Student: The target is the (S)-ureidoglycine aminohydrolase cupin domain-containing protein from an Acidimicrobiaceae bacterium.

Target sequence: MDPANVIGEAVEHEYVFHLGAPTWGELVAGVWSCSPCTERIDSQPCDEFCQILEGTVVLTADDGTVHEFGPGDGFVIPVGWAGTWHMPVAVRKTYVILDPAPSTDAA

Starting binder: LPRIVAMEVLDIRFVRELSEDEREYEITLRLTDENGESREITVRAEVRGRPGDNGIYEFKIEPLPELDLLTKGFVVRAILAAINQ

A model of the two together, with the target as the first chain:
Amino acid sequence: MDPANVIGEAVEHEYVFHLGAPTWGELVAGVWSCSPCTERIDSQPCDEFCQILEGTVVLTADDGTVHEFGPGDGFVIPVGWAGTWHMPVAVRKTYVILDPAPSTDAA
Amino acid sequence: LPRIVAMEVLDIRFVRELSEDEREYEITLRLTDENGESREITVRAEVRGRPGDNGIYEFKIEPLPELDLLTKGFVVRAILAAINQ
Repeated sequence: MDPANVIGEAVEHEYVFHLGAPTWGELVAGVWSCSPCTERIDSQPCDEFCQILEGTVVLTADDGTVHEFGPGDGFVIPVGWAGTWHMPVAVRKTYVILDPAPSTDAA
Repeated sequence: LPRIVAMEVLDIRFVRELSEDEREYEITLRLTDENGESREITVRAEVRGRPGDNGIYEFKIEPLPELDLLTKGFVVRAILAAINQ
């Protein structure tokens, strides 16, 4: 989570594992949790598959479309999506980044 | 259980349109374990969302005891590729 995009306060925890395999290409997956918060996404960087384990996620697209997801729900946020993630209660999810960009994080 | 080290999509079948924005797919995968042994599984997925609208896609994938997160991601990626043809 980019702190610059957070509205209010957030406490997050993340366990990331990066599994590249020759036959399926590179996928980035992990588990993410966060205290209640709201996060602005200007443009989703990659297609991301999410499954909610605990809590609630409310996605409000810039065109006004709203989706609400709770435990057991799965969804994909496509690259270029713009909107707001609102977590009214603490949330825990799994995620898979589908076709991640090559790493550009320098030490 | 032996760890899965390779996955291959053998088939993606559009099954039916369930409603205006909801479709059902059946995906057949070959999974290869660390011992070099392969098996085929078939996964069902229901996808809701408007193609080409850059909106949220909702997925329901029938879970299996051995279907891990990366396998689910691989299936989802394959379905998205099929939708965007």

Tutor: All structures and changes in binding here are computed predictions, not measurements.

Student: Suppose I claim that Ile56 to Phe with Glu58 to Tyr makes a better binder. Do you agree?

Tutor: No, predicted binding is far worse. The binder's loop residue Ile56 nestles among target Leu59, His67, Phe69, Phe75, Ile77 and Trp81. Phe loses Leu59 and Trp81, perhaps because a flat ring fits this largely hydrophobic pocket poorly. Tyr58 only grazes target Phe69, which Glu58 rests against. The starting design remains the baseline.

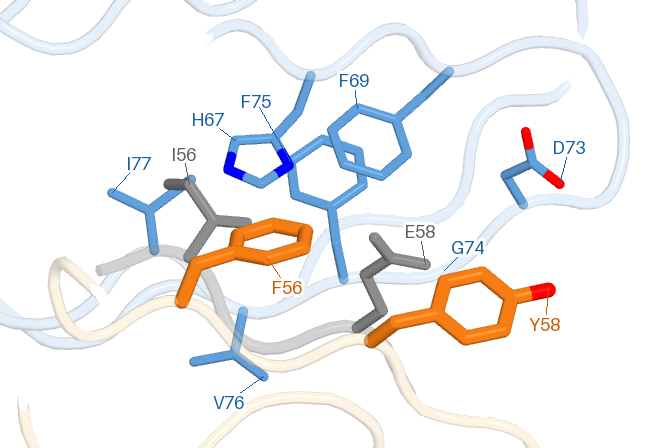
Ile56 to Phe and Glu58 to Tyr near target His67, Phe69 and Phe75, with old side chains gray, new ones orange and target residues blue. Here and below, any dashes link polar atoms that lie close in one sampled model; the discussion ignores those that don't recur across predictions.

Student: How do Tyr57 to Glu, Phe74 to Tyr and Arg77 to His affect complex formation?

Tutor: It is predicted to be strongly disfavored, with no reliable pose. In the baseline, Tyr57 pairs its backbone with target Val76, and the helix residue Phe74 lies against target Trp24. Arg77 hydrogen bonds to that tryptophan's backbone and forms a salt bridge with target Asp99, which the shorter, mostly neutral His would struggle to keep.

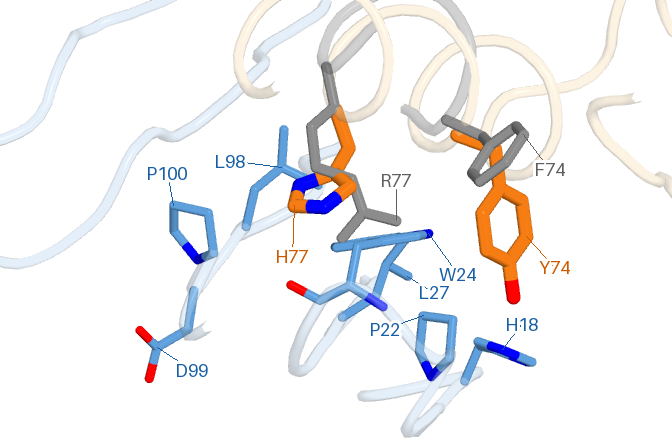
Arg77 to His and Phe74 to Tyr near target Trp24, Leu98 and Asp99.

Student: Is there any benefit from Val9 to Pro with Leu64 to Met?

Tutor: Yes, a predicted benefit, and this mutant becomes the baseline. Neither position, one in the first strand and one in a loop, steadily touches the target before or after. Binder Ile61 now meets target Phe49, so the effect may be indirect, but the contacts leave the cause open.

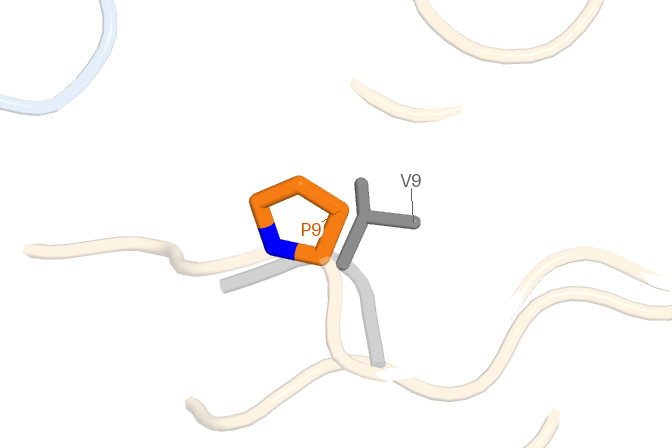
Val9 to Pro, with no target residue close enough to draw.

Student: Do Met7 to Thr, Arg77 to His and Leu80 to Phe weaken or strengthen binding?

Tutor: They greatly weaken predicted binding. Binder Met7 lies against target Trp24, whereas the shorter Thr merely brushes target Leu19. In this baseline Arg77 hydrogen bonds to the backbone of target Trp24 and Leu98, and His touches both without those bonds. Phe80 keeps target Val76 and adds Asp47, but binder Ile61 loses target Phe49.

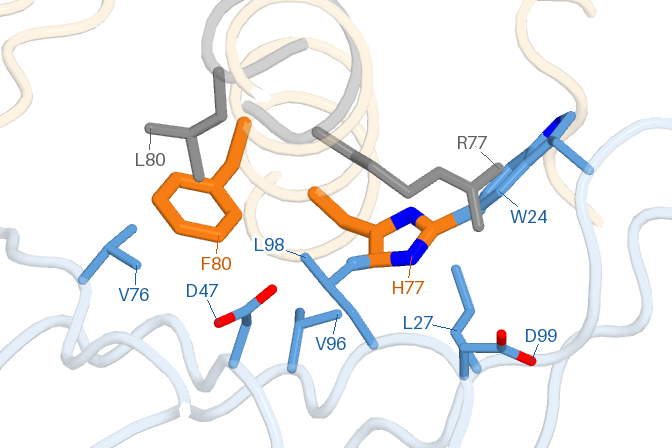
Arg77 to His and Leu80 to Phe near target Trp24, Asp47, Val76 and Leu98.

Student: Would you agree that Leu69 to Val with Arg77 to Asn improves on the baseline?

Tutor: No, it is expected to bind far worse, and no dependable pose emerges. Leu69, on the binder's helix, covers target Phe17, Ala29, Thr94 and Val96. Val is shorter and less suited to a helix, while Asn lacks the reach and charge of Arg. Either could be responsible.

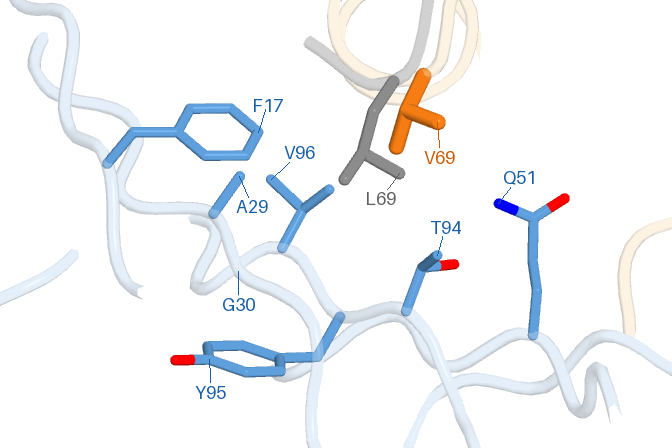
Leu69 to Val, laid onto the earlier design's pose, near target Phe17, Ala29, Thr94 and Val96.

Student: What happens to complex formation with Glu58 to Asp and Leu70 to Pro?

Tutor: The prediction strongly disfavors it. Asp58 still meets target Phe69. Binder Leu70, however, fills a nonpolar patch of target Phe17, Leu19, Leu27 and Ala29, and Pro only skims the last two. Proline also lacks the backbone NH for helical hydrogen bonding, making it the likelier culprit.

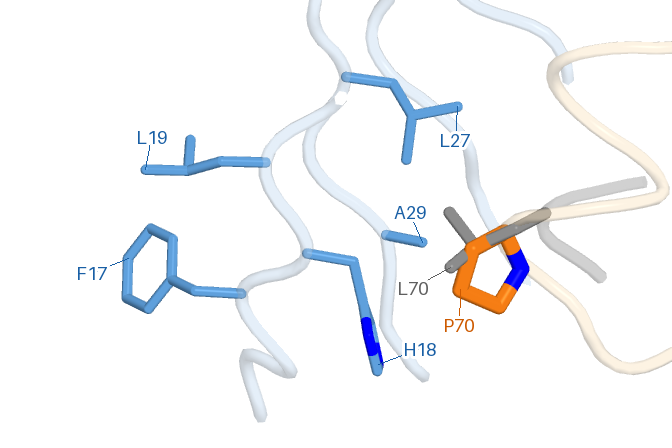
Leu70 to Pro near target Phe17, Leu19, Leu27 and Ala29.

Student: Does anything come of Asn54 to Gly, Arg77 to Lys and Asn84 to Arg?

Tutor: Yes, predicted binding improves, and all three enter the baseline. Lys77 gives up the hydrogen bond to target Leu98, keeps the one to Trp24 and restores the starting design's salt bridge with Asp99. Arg84 forms another with target Asp47, where Asn had no steady contact. Loop position 54 remains at the fringe. Matching the target's acidic residues plausibly helps, though no substitution is tested alone.

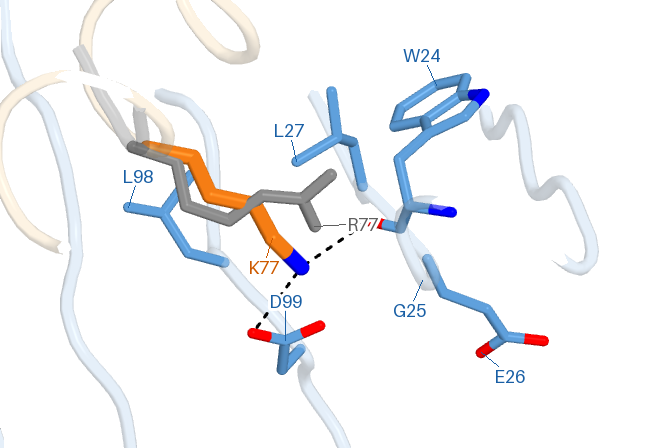
Arg77 to Lys near target Trp24, Leu98 and Asp99.

Student: Is binding stronger or weaker with Leu70 to Glu and Phe74 to Leu?

Tutor: Weaker, by prediction. Of the target patch under Leu70, Glu retains only Leu19, and a carboxylate is probably costly on so greasy a surface. Leu74 still touches target Trp24, as Phe did. The baseline stands.

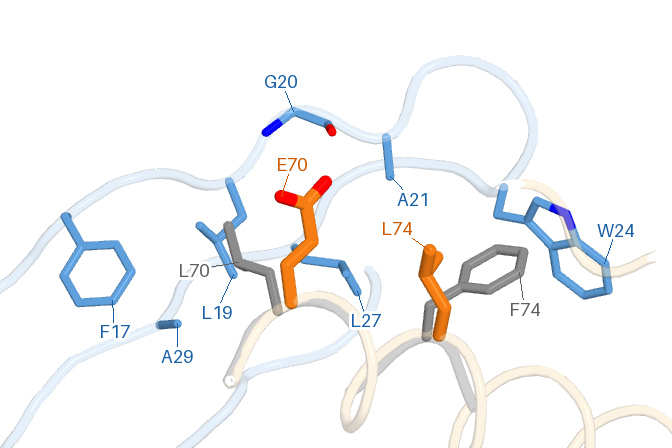
Leu70 to Glu and Phe74 to Leu near target Phe17, Leu19, Trp24 and Leu27.

Student: I propose that Ile4 to Trp with Phe59 to Gln binds better. Agree or disagree?

Tutor: Disagree; the modelled binding is far worse. Binder position 4 has no steady target contact either way. In the binder's fourth strand, Gln59 preserves the backbone hydrogen bond to target Gly74 but loses the packing of Phe against target Val76. That suggests strand pairing needs nonpolar support. Binder Met7 also leaves target Trp24.

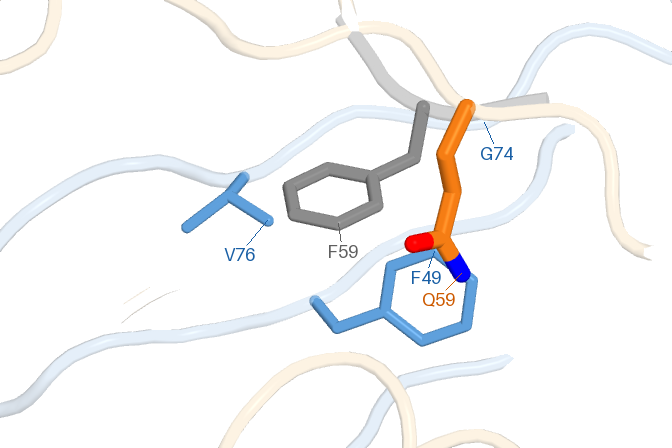
Phe59 to Gln near target Phe49, Gly74 and Val76.

Student: What do you predict for the complex with Ile4 to Tyr, Lys77 to Gly and Leu80 to Tyr?

Tutor: Its formation is predicted to be heavily disfavored, with no trustworthy pose. Gly removes the side chain that links to target Trp24, Leu98 and Asp99, and may loosen the helix. Tyr80 puts a bulky ring where Leu meets target Val76. Their effects cannot be separated from that of Tyr4.

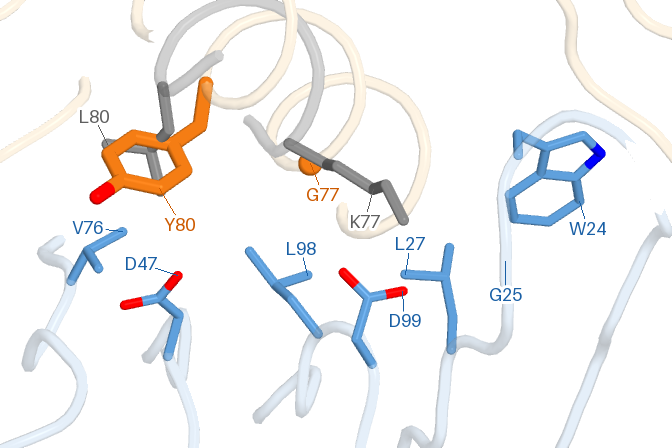
Leu80 to Tyr and Lys77 to Gly, laid onto the earlier design's pose, near target Trp24, Val76 and Asp99.

Student: Is anything gained from Ile56 to Leu with Phe74 to Tyr?

Tutor: Nothing; the pair is a large predicted liability. Leu56 keeps most of the pocket but misses target Phe75, so branching may matter even at equal size. Tyr74, with its added hydroxyl, loses target Trp24 and hardly reaches Leu27. Binder Met7 also loses that tryptophan, and Lys77 no longer packs against target Leu98.

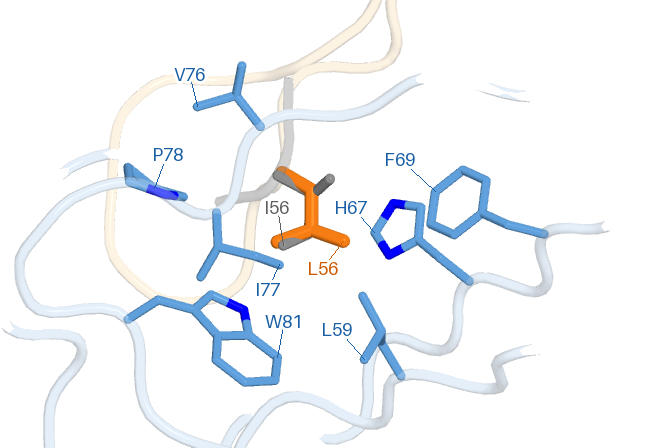
Ile56 to Leu near target Leu59, His67, Phe69 and Trp81.

Student: Do Ile56 to Val and Leu69 to Phe strengthen or weaken binding?

Tutor: They are predicted to weaken it. The smaller Val56 loses target Leu59 and Phe75. The binder's new Phe69 keeps target Ala29 and Thr94 but loses Phe17 and Val96. Both substitutions stay hydrophobic, which suggests shape matters too. Added contacts, such as binder Tyr57 with target Pro78, do not compensate.

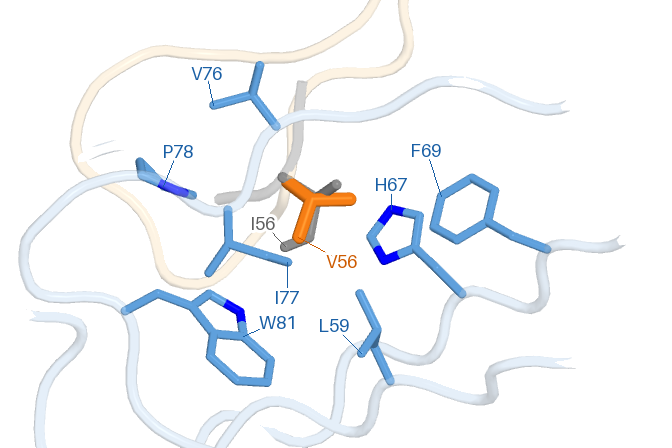
Ile56 to Val near target Leu59, His67, Ile77 and Trp81.

Student: Say Val5 to Ile, Glu58 to Lys and Leu70 to Tyr make a better binder. Is that so?

Tutor: No, computed binding is far worse. Tyr70 touches the same target patch as Leu, Lys58 still meets target Phe69, and Ile5 loses only a faint touch on target Leu19. The charge reversal or the bulkier ring might matter, but the contacts do not explain the drop.

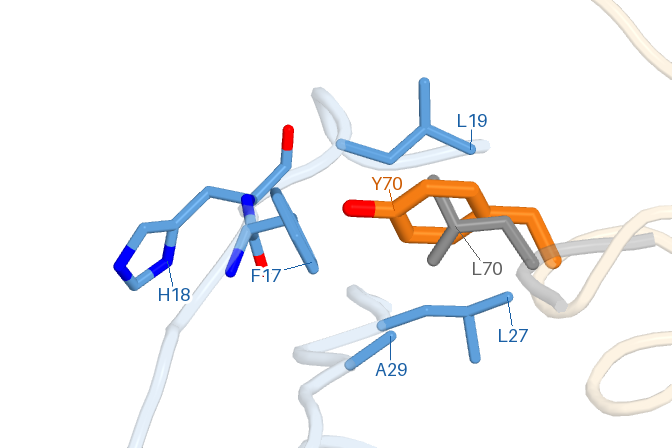
Leu70 to Tyr near target Phe17, Leu19, Leu27 and Ala29.

Student: How does complex formation respond to Ile56 to Thr with Arg84 to Asn?

Tutor: It is expected to be much less favorable, and the pose is uncertain. Thr brings a smaller, polar side chain to the hydrophobic pocket, and Asn cannot form the salt bridge with target Asp47. Earlier baselines carry Asn84 and still dock, so Thr56 is the stronger suspect.

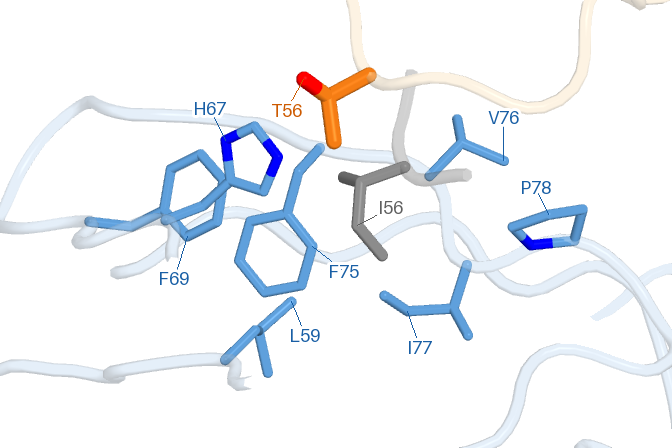
Ile56 to Thr near target Leu59, Phe69, Phe75 and Ile77.

Student: Any advantage from Gly54 to Glu with Val76 to Ile?

Tutor: None; predicted binding suffers greatly. Glu54 skirts target Pro78 and Trp81 as Gly does, and the binder's Ile76 still meets target Phe49. Binder Ile61 loses that phenylalanine, though, and Lys77 loses its packing on target Leu98. Crowding or a less flexible loop could contribute, but neither is established.

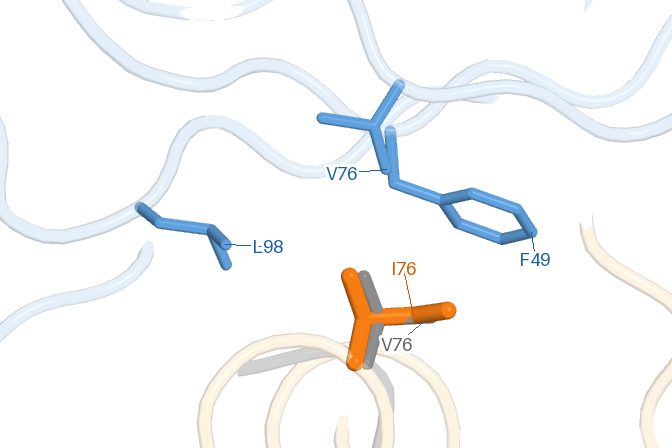
Binder Val76 to Ile near target Phe49, Val76 and Leu98.

Student: Which way do Glu20 to Pro, Leu69 to Pro and Lys77 to Val move binding?

Tutor: Toward much weaker predicted binding, with no credible pose. Loop residue Glu20 has no steady target contact to lose. Pro69 probably disturbs the helix where Leu covers target Ala29 and Val96, and Val77 can make neither of the polar links that Lys provides.

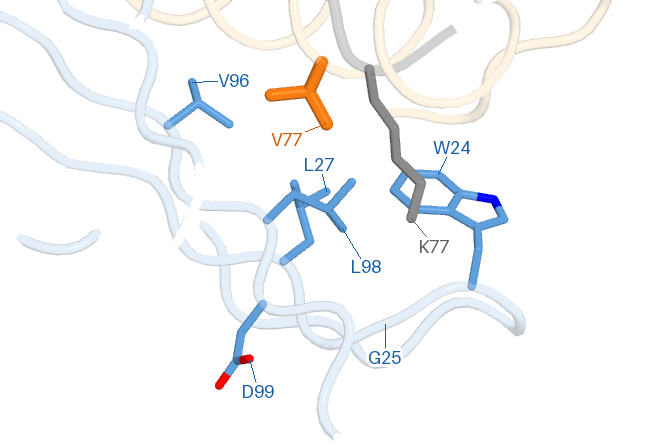
Lys77 to Val near target Trp24, Leu98 and Asp99.

Student: My claim is that Leu69 to Asp with Leu80 to Ile beats the baseline. Do you agree?

Tutor: I disagree; it is predicted to bind far worse. Asp69 gains a hydrogen bond to target Gln51 and keeps Thr94, but gives up Phe17, Ala29 and Val96. Ile80 still touches target Val76. The polar bond seems a poor trade for the lost hydrophobic packing.

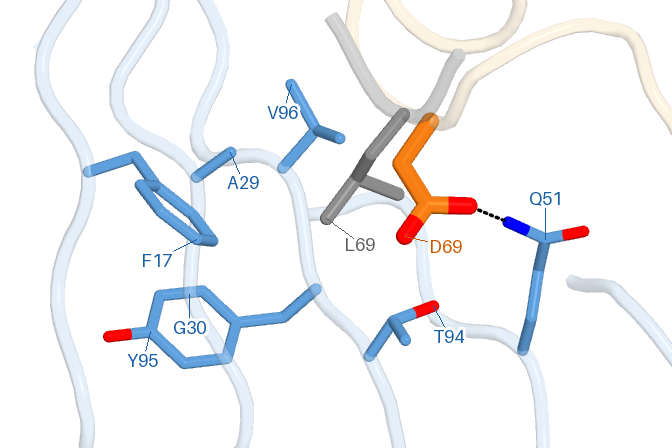
Leu69 to Asp near target Phe17, Gln51, Thr94 and Val96.

Student: Which design is best overall?

Tutor: The baseline carrying Val9 to Pro, Asn54 to Gly, Leu64 to Met, Arg77 to Lys and Asn84 to Arg. It is predicted to bind far better than the start, with a confidently modelled interface.

Final binder: LPRIVAMEPLDIRFVRELSEDEREYEITLRLTDENGESREITVRAEVRGRPGDGGIYEFKIEPMPELDLLTKGFVVKAILAAIRQ

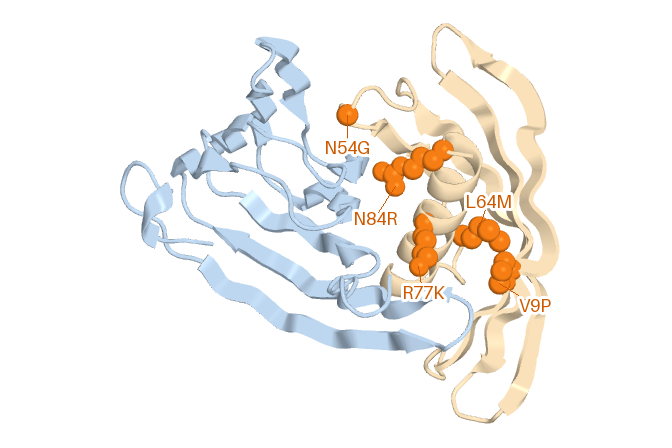
The final complex, with the target pale blue, the binder pale orange and side chains that differ from the start as orange spheres.

Student: So what does this target want from a binder?

Tutor: The predictions favor Ile56 in the pocket around target Phe75 and Trp81, followed by a strand whose Tyr57 and Phe59 pair with the target backbone at Val76 and Gly74. On the helix, they favor Leu69 and Leu70 over the nonpolar surface around target Phe17 and Ala29. Binder Met7 and Phe74 cover target Trp24, binder Ile61 and Val76 meet target Phe49, and binder Leu80 meets target Val76. Long, positive side chains suit binder positions 77 and 84, facing target Asp99 and Asp47.

They disfavor reshaping Ile56, putting acids, prolines or aromatic rings at binder positions 69 and 70, and placing short or uncharged residues at 77. Every mutant combines substitutions, so these preferences remain inferences.